Side-chain swaps in a nanobody against a LAGLIDADG homing endonuclease domain protein

The target was a homing endonuclease LAGLIDADG domain-containing protein from candidate division MSBL1.

Target sequence: MIIVYKQPNQSKSVQLSRSLHGYTDKSNYGEYSYKRKGLLDKIPYQKLMNGVFILREKDADKLIELLEKYQAQYYAGPIEKTSKTGKILTT

Starting nanobody, numbered sequentially along the chain: QVQLQESGGGLVQAGGSLRLSCKASGIVENLDLMTWYRQAPGKERELVALIAPGIMENTVDSVKGRFTISRDNVQNTVYLEMNNLKPEDTAVYYCNAEDSRTYEEYWGQGTQVTVSS

Computed backbone of the complex, before any changes:
């Protein structure tokens, strides 16, 4: 599936970015830091350009849920397969 | 029922510019994703640019800054403005549209772009 989305307002865009890409978390008053994984760290995807992703149908629902949670406008639909997109869509 | 017709292809020297047009006719009210693809001889067809009205419009990195996609919703026409053309841009350019209600895909016949060095 292809998913195309628009950034929401600035506050929700930051939250969406953290949920998609992860962020560095600090604990113990900044003494320790470690990477928190986002959705895109856990699923196979292809980024065609900013705001445009190719995903397996079963993973697309997870991205759609995040986009709706953070009030991002989006389009989701089928996409014609290429060798690269066909590899992603079959895994 | 949608027909797509590309135009504006041709022969141009490197560094030159062309504007491709894709006119959609028929039942066009739900064409919410429109895309330009290109295919060079012996290569796979590749996505170049897309537009989803009210959401976003963009190009792939290899043509970023040189190509711009736009849509005229009154004329139901999508444009690909191509600037600073390079010989590697030589290909047949295809317009594609997807109906957001039915997910039916439509293709134009393609228009040849040839960039001479």
């Amino acid at each position: 599936m292809i998913i195309v989305y628009k950034q929401p307002n600035q506050s929700k865009s930051v939250q969406l970015s953290r949920s998609l890409h992860g962020y560095t978390d600090k604990s113990n008053y900044g003494e320790y830091s470690y990477k928190r994984k986002g959705l895109l760290d856990k699923i196979p995807y292809q980024k065609l350009m900013n705001g445009v992703f190719i995903l397996r149908e079963k993973d697309a629902d997870k991205l759609i849920e995040l986009l709706e949670k953070y009030q991002a406008q989006y389009y989701a639909g089928p996409i014609e397969k290429t060798s690269k997109t066909g590899k992603i869509l079959t895994t | 029922q949608v027909q797509l017709q590309e135009s504006g292809g041709g022969l141009v020297q490197a560094g030159g510019s062309l504007r491709l047009s894709c006119k959609a006719s028929g039942i066009v009210e739900n064409l919410d994703l429109m895309t330009w693809y290109r295919q060079a001889p012996g290569k796979e067809r590749e996505l170049v640019a897309l537009i989803a009205p009210g959401i976003m419009e963009n190009t792939v990195d290899s043509v970023k800054g040189r190509f711009t996609i736009s849509r005229d919703n009154v004329q139901n026409t999508v444009y690909l403005e191509m600037n600073n053309l390079k010989p590697e841009d030589t290909a047949v350019y295809y317009c594609n549209a997807e109906d957001s209600r039915t997910y039916e895909e439509y293709w134009g016949q393609g228009t040849q772009v040839t960039v001479s060095s």

All structures and binding outcomes here came from computed predictions, not measurements.

1. The predicted effect of E29S, I55D, M56L and N58Y together on binding was strongly negative. In the binder's CDR2, I55 had rested against target V4, Y5, K6, Y74 and Y75, M56 against V4 and V52, and N58 against M49. E29, in CDR1, had made no lasting contact. The variant had no reliable pose, so no single swap could be blamed, and the starting sequence remained the working design.

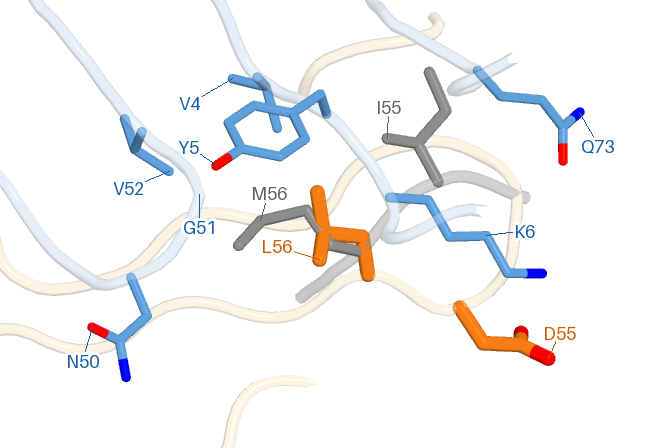
I55D and M56L overlaid on the earlier pose near target V4, K6 and V52, with old side chains gray, new ones orange and target residues blue. These views use one predicted model apiece and draw its polar contacts as dashes; the description keeps to bonds found in a majority of the models.

2. If E98Y was introduced alone, binding was predicted to weaken greatly. This CDR3 glutamate had hydrogen-bonded to target Y75 and packed against both Y75 and P78. With tyrosine there, the binder could not be placed with confidence. The ring may have been hard to accommodate in this setting, and the swap was set aside.

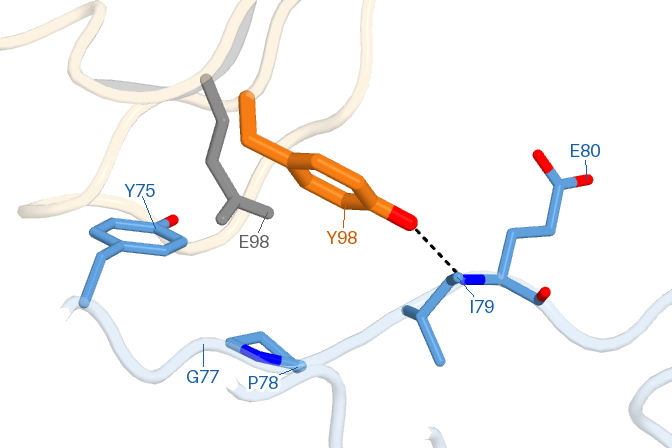
E98Y with target Y75, P78, I79 and E80.

3. What S100W produced was weaker predicted binding. The small CDR3 serine had sat against target Y75, whereas the much larger tryptophan only grazed it. Binder M56 picked up a contact with target G51, but the added bulk apparently found no useful surface of its own. S100 stayed.

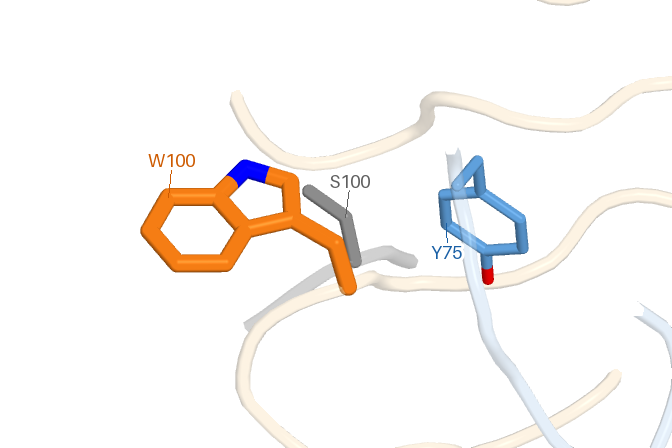
S100W beside target Y75.

4. The effect of N58F on computed binding was strongly negative. The CDR2 asparagine had lain against target M49, and replacing it left no dependable pose. Phenylalanine often pairs well with methionine, but this site may have lacked room for a ring or needed a polar group. The swap was dropped.

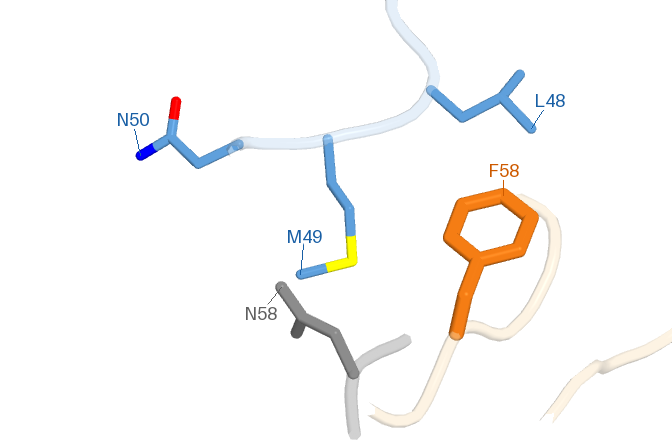
N58F near target L48, M49 and N50.

5. If D32K, I55D, N58S and E98Y were introduced together, binding was predicted to improve, and this variant became the working design. The pose shifted. Binder K32 kept the CDR1 contact with target Y75, while D55 gave up the broad packing of I55 and merely brushed target K6. S58 stayed against target M49 and added a hydrogen bond to the N50 backbone. Y98 left target Y75 to lie along P78, I79, E80 and S83, hydrogen-bonding to the E80 backbone.

Elsewhere, binder L47 reached target M49, and binder A52 reached V4 and Y75. Binder L33 lost target Y75, binder E44 its hydrogen bond to S83, and binder R45 its salt bridge to E80. No swap could take sole credit. Since E98Y alone had fared badly, the tyrosine probably depended on its companions and the new pose.

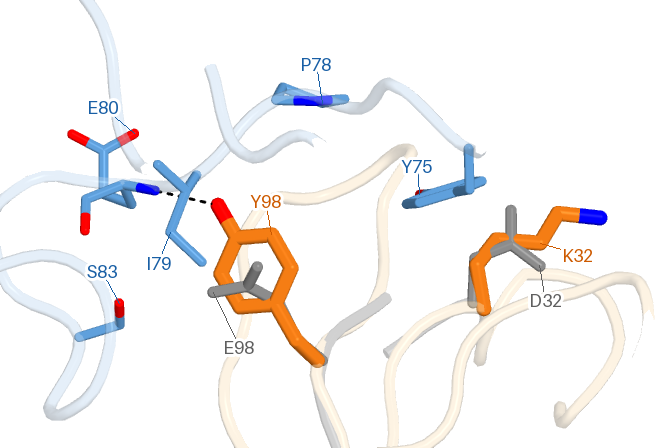
E98Y and D32K with target Y75, P78, I79, E80 and S83, the old binder superimposed on the new pose.

6. What L50R produced was far weaker modelled binding. The CDR2 leucine had nestled among target V4, M49 and V52, all nonpolar strand residues. The arginine variant yielded no trustworthy pose, plausibly because a long, charged side chain is costly to bury on such a surface. L50 was retained.

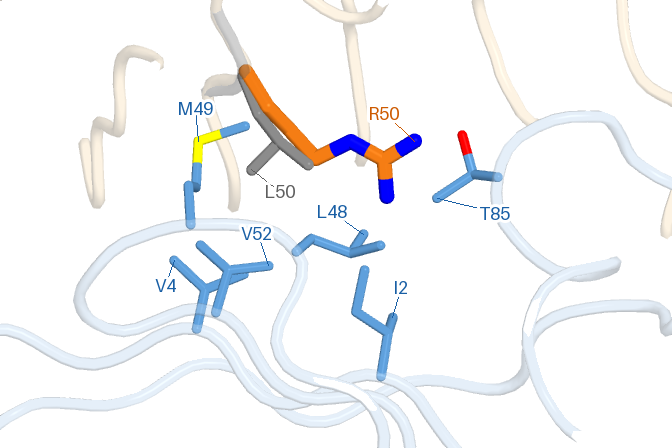
L50R overlaid on the earlier pose near target V4, M49 and V52.

7. The predicted effect of S58D on binding was strongly negative. Aspartate still touched target M49 but lost the serine's hydrogen bond to the N50 backbone, and binder Y103 lost its packing against target E80. Unlike a hydroxyl, a carboxylate cannot donate a hydrogen bond, and its charge may have sat poorly beside the methionine. The working design kept S58.

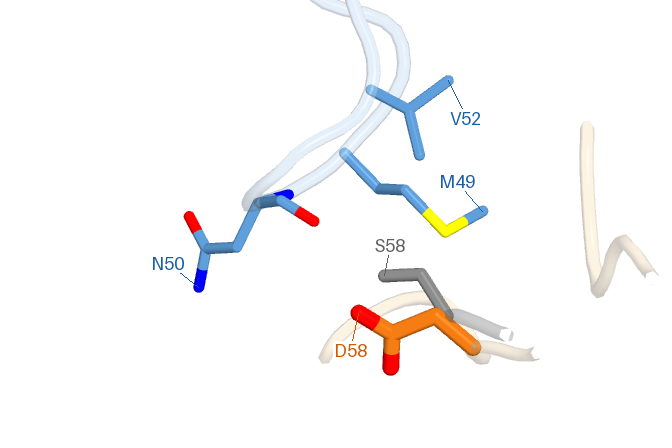
S58D with target M49, N50 and V52.

8. If M56L was introduced, binding was expected to improve, and the swap was carried forward. In the shifted pose, this CDR2 methionine had covered target V4, Y5, K6, Q73, Y74 and Y75, much of it the surface once held by binder I55. Leucine kept all of these except Y5, so the gain did not come from new contacts. Its more compact, less flexible side chain may have fitted the patch at lower cost.

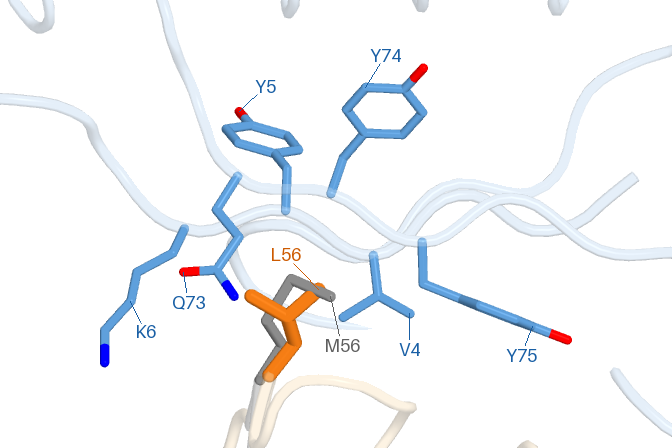
M56L among target V4, Y5, K6, Q73, Y74 and Y75.

9. What L33F, A52L, P53A and L56F produced together was far weaker predicted binding. Binder L33 had touched target I2, binder A52 had met V4 and Y75, P53 had leaned on Y75, and L56 had covered its broad patch. No credible pose remained. Enlarging several packed side chains while removing a loop-stiffening proline may have spoiled the fit, though the causes could not be separated. None of the swaps was kept.

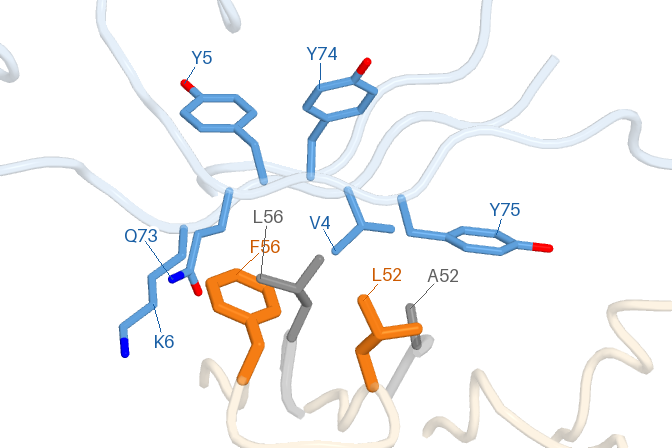
L56F and A52L near target V4, Q73, Y74 and Y75.

10. The effect of L50V on computed binding was about neutral. The shorter valine held target M49 but no longer reached V4 or V52, and binder S100 lost contact with target P78. Taken with L50R, this suggested that nonpolar character mattered more here than the leucine's full reach. The working design was unchanged.

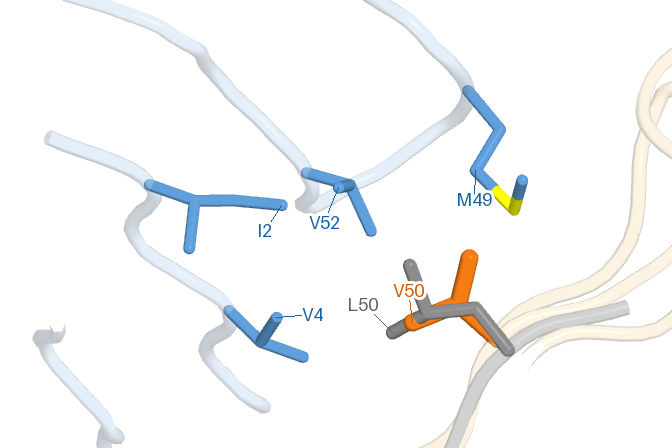
L50V with target I2, V4, M49 and V52.

11. If T59I was introduced, binding was predicted to stay about the same. Both side chains only skimmed target M49, so this CDR2 position seemed too peripheral to reward extra hydrophobicity. Binder D61 gained a hydrogen bond to target N50, while binder L47 and E105 lost their packing on M49 and S83, respectively. T59 stayed.

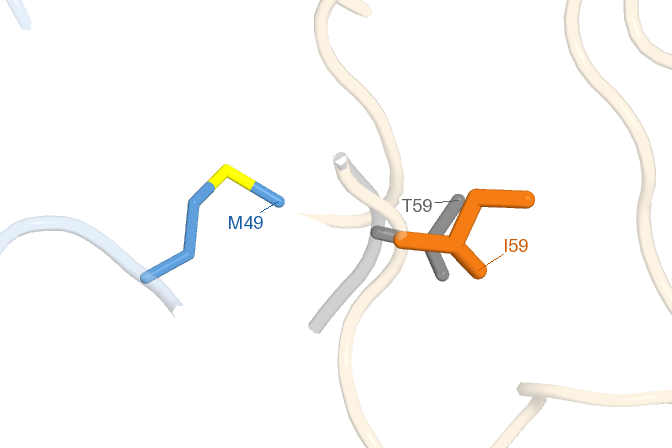
T59I beside target M49.

12. What L33M produced was essentially unaltered predicted binding. Methionine preserved the CDR1 leucine's contact with target I2 and also reached T85. Binder Y37 gained a hydrogen bond to the target T85 backbone, and binder D61 one to N50. These additions brought no clear benefit, and the swap was not adopted.

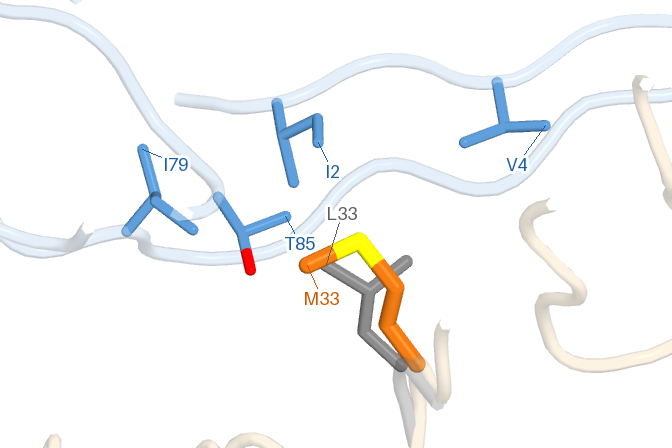
L33M with target I2, V4, I79 and T85.

13. The combined effect of K32H, L56I, E57I and S58N on modelled binding was strongly negative. Binder H32 scarcely met target Y75, I56 traded target K6 for Y5, and position 57 still had no stable contact. N58 hydrogen-bonded to the target Y5 and N50 backbones and packed against M49 and V52.

Meanwhile, the hydrogen bond from binder Y98 moved from the target E80 backbone to that of P78, and binder D61 bonded to N50. Binder L50 lost target M49, and binder E105 lost S83. The disturbed packing may have outweighed the new bonds, but no swap was isolated. All were discarded.

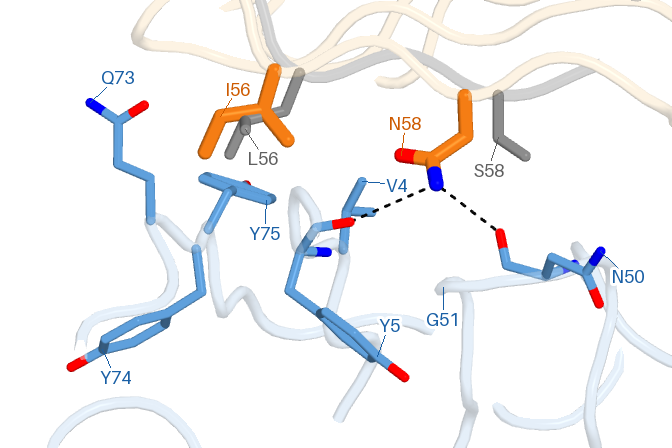
L56I and S58N near target V4, Y5, N50, Y74 and Y75.

14. If E29H was introduced, binding was predicted to improve, and the working design took this swap. Neither residue at this CDR1 position made a persistent target contact, so direct contacts did not explain the gain. Elsewhere, binder T35 and N96 formed hydrogen bonds to target K84, and binder D61 to N50, while binder S100 and E105 lost their packing on P78 and S83. Removing the negative charge or altering the loop may have subtly reseated the binder.

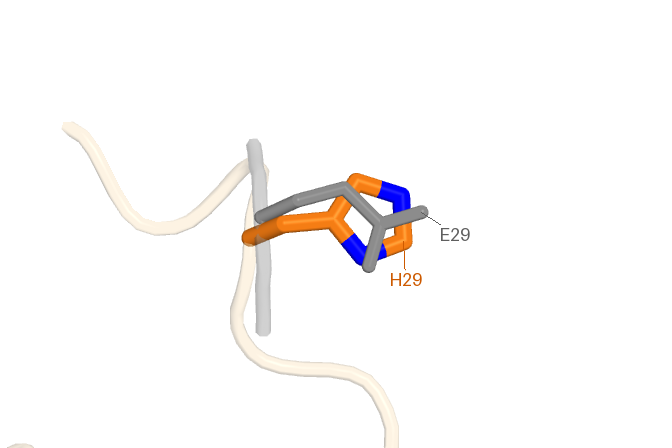
E29H, with no target residue near enough to be drawn.

15. What Y98I produced was weaker computed binding. Isoleucine maintained the CDR3 contact with target I79 but lost the hydrogen bond to the E80 backbone. Binder L33 also lost target Y75, and the bonds from binder T35 to K84 and binder D61 to N50 disappeared, although the binder G54 backbone gained one to Q73. In this pose, tyrosine apparently offered more than nonpolar packing alone, and it was retained.

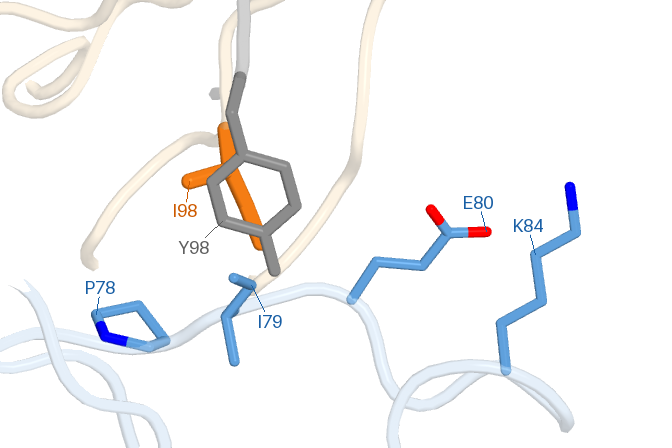
Y98I with target P78, I79, E80 and K84.

16. The predicted effect of K32R on binding was roughly neutral. Arginine lay against target Y75 as lysine had, and the binder G54 backbone gained a hydrogen bond to target Q73. Either long, positively charged side chain seemed to suit the aromatic ring. K32 stayed.

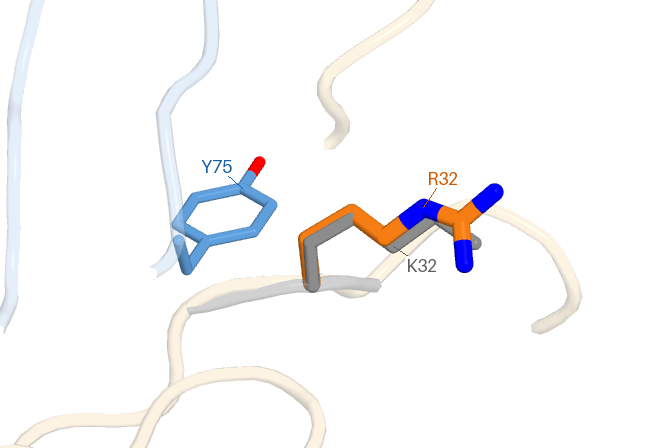
K32R beside target Y75.

17. If L56D was introduced, binding was expected to weaken greatly. The leucine had packed against target V4, K6, Q73, Y74 and Y75, and the aspartate variant could not be reliably positioned. Despite the nearby lysine, this patch apparently needed a hydrophobic partner rather than a short, charged one. L56 was kept.

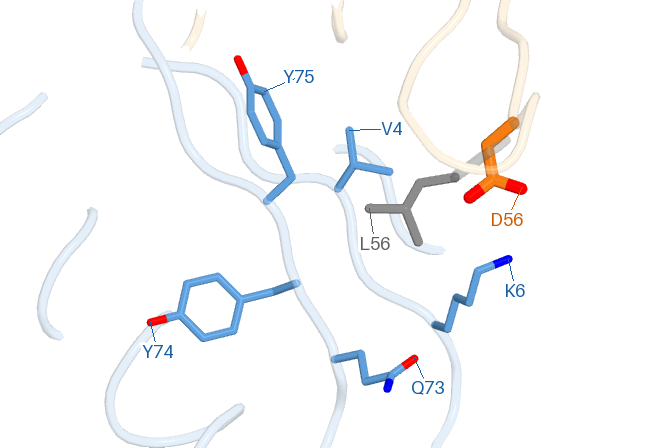
L56D near target V4, K6, Q73, Y74 and Y75.

The best design overall was variant 14, carrying E29H, D32K, I55D, M56L, N58S and E98Y. Its modelled interface was confident, and its predicted binding was far better than that of the starting nanobody.

Final sequence: QVQLQESGGGLVQAGGSLRLSCKASGIVHNLKLMTWYRQAPGKERELVALIAPGDLESTVDSVKGRFTISRDNVQNTVYLEMNNLKPEDTAVYYCNAYDSRTYEEYWGQGTQVTVSS

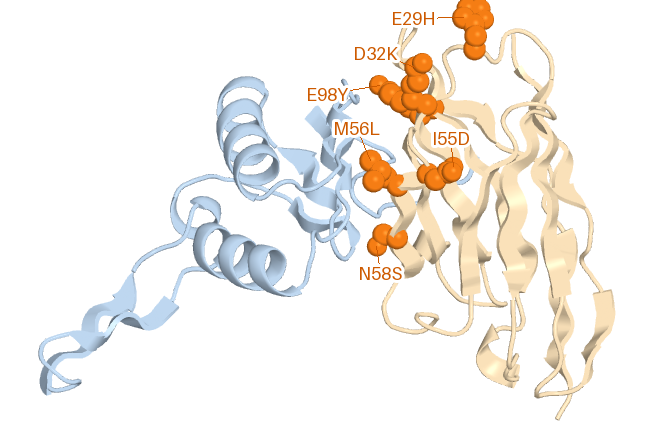
The final complex, with the target pale blue, the binder pale orange and side chains that differ from the start shown as orange spheres.

The predictions favored nonpolar cover for the target's strand surface around V4, M49, V52, Y74 and Y75. Leucine was preferred at binder position 56, and leucine or valine served at 50. Binder A52, P53 and L33 gathered around target Y75, alongside lysine or arginine at 32.

Along the target's loops, the predictions favored packing combined with hydrogen bonds. A small, uncharged serine at binder 58 met target M49 and the N50 backbone. Tyrosine at binder 98 met I79 and the E80 backbone, though it was favorable only in the shifted pose. Binder Y103 covered target P78 and E80, while binder T35, N96 and E105 engaged K84, the last through a salt bridge. Histidine was preferred to glutamate at binder 29, without a direct contact to explain it.

The predictions argued against arginine at binder 50, aspartate at 56 or 58, and isoleucine in place of Y98. In the starting pose, they also disfavored large rings at 58 and 100. Extra contacts alone did not reliably improve predicted binding.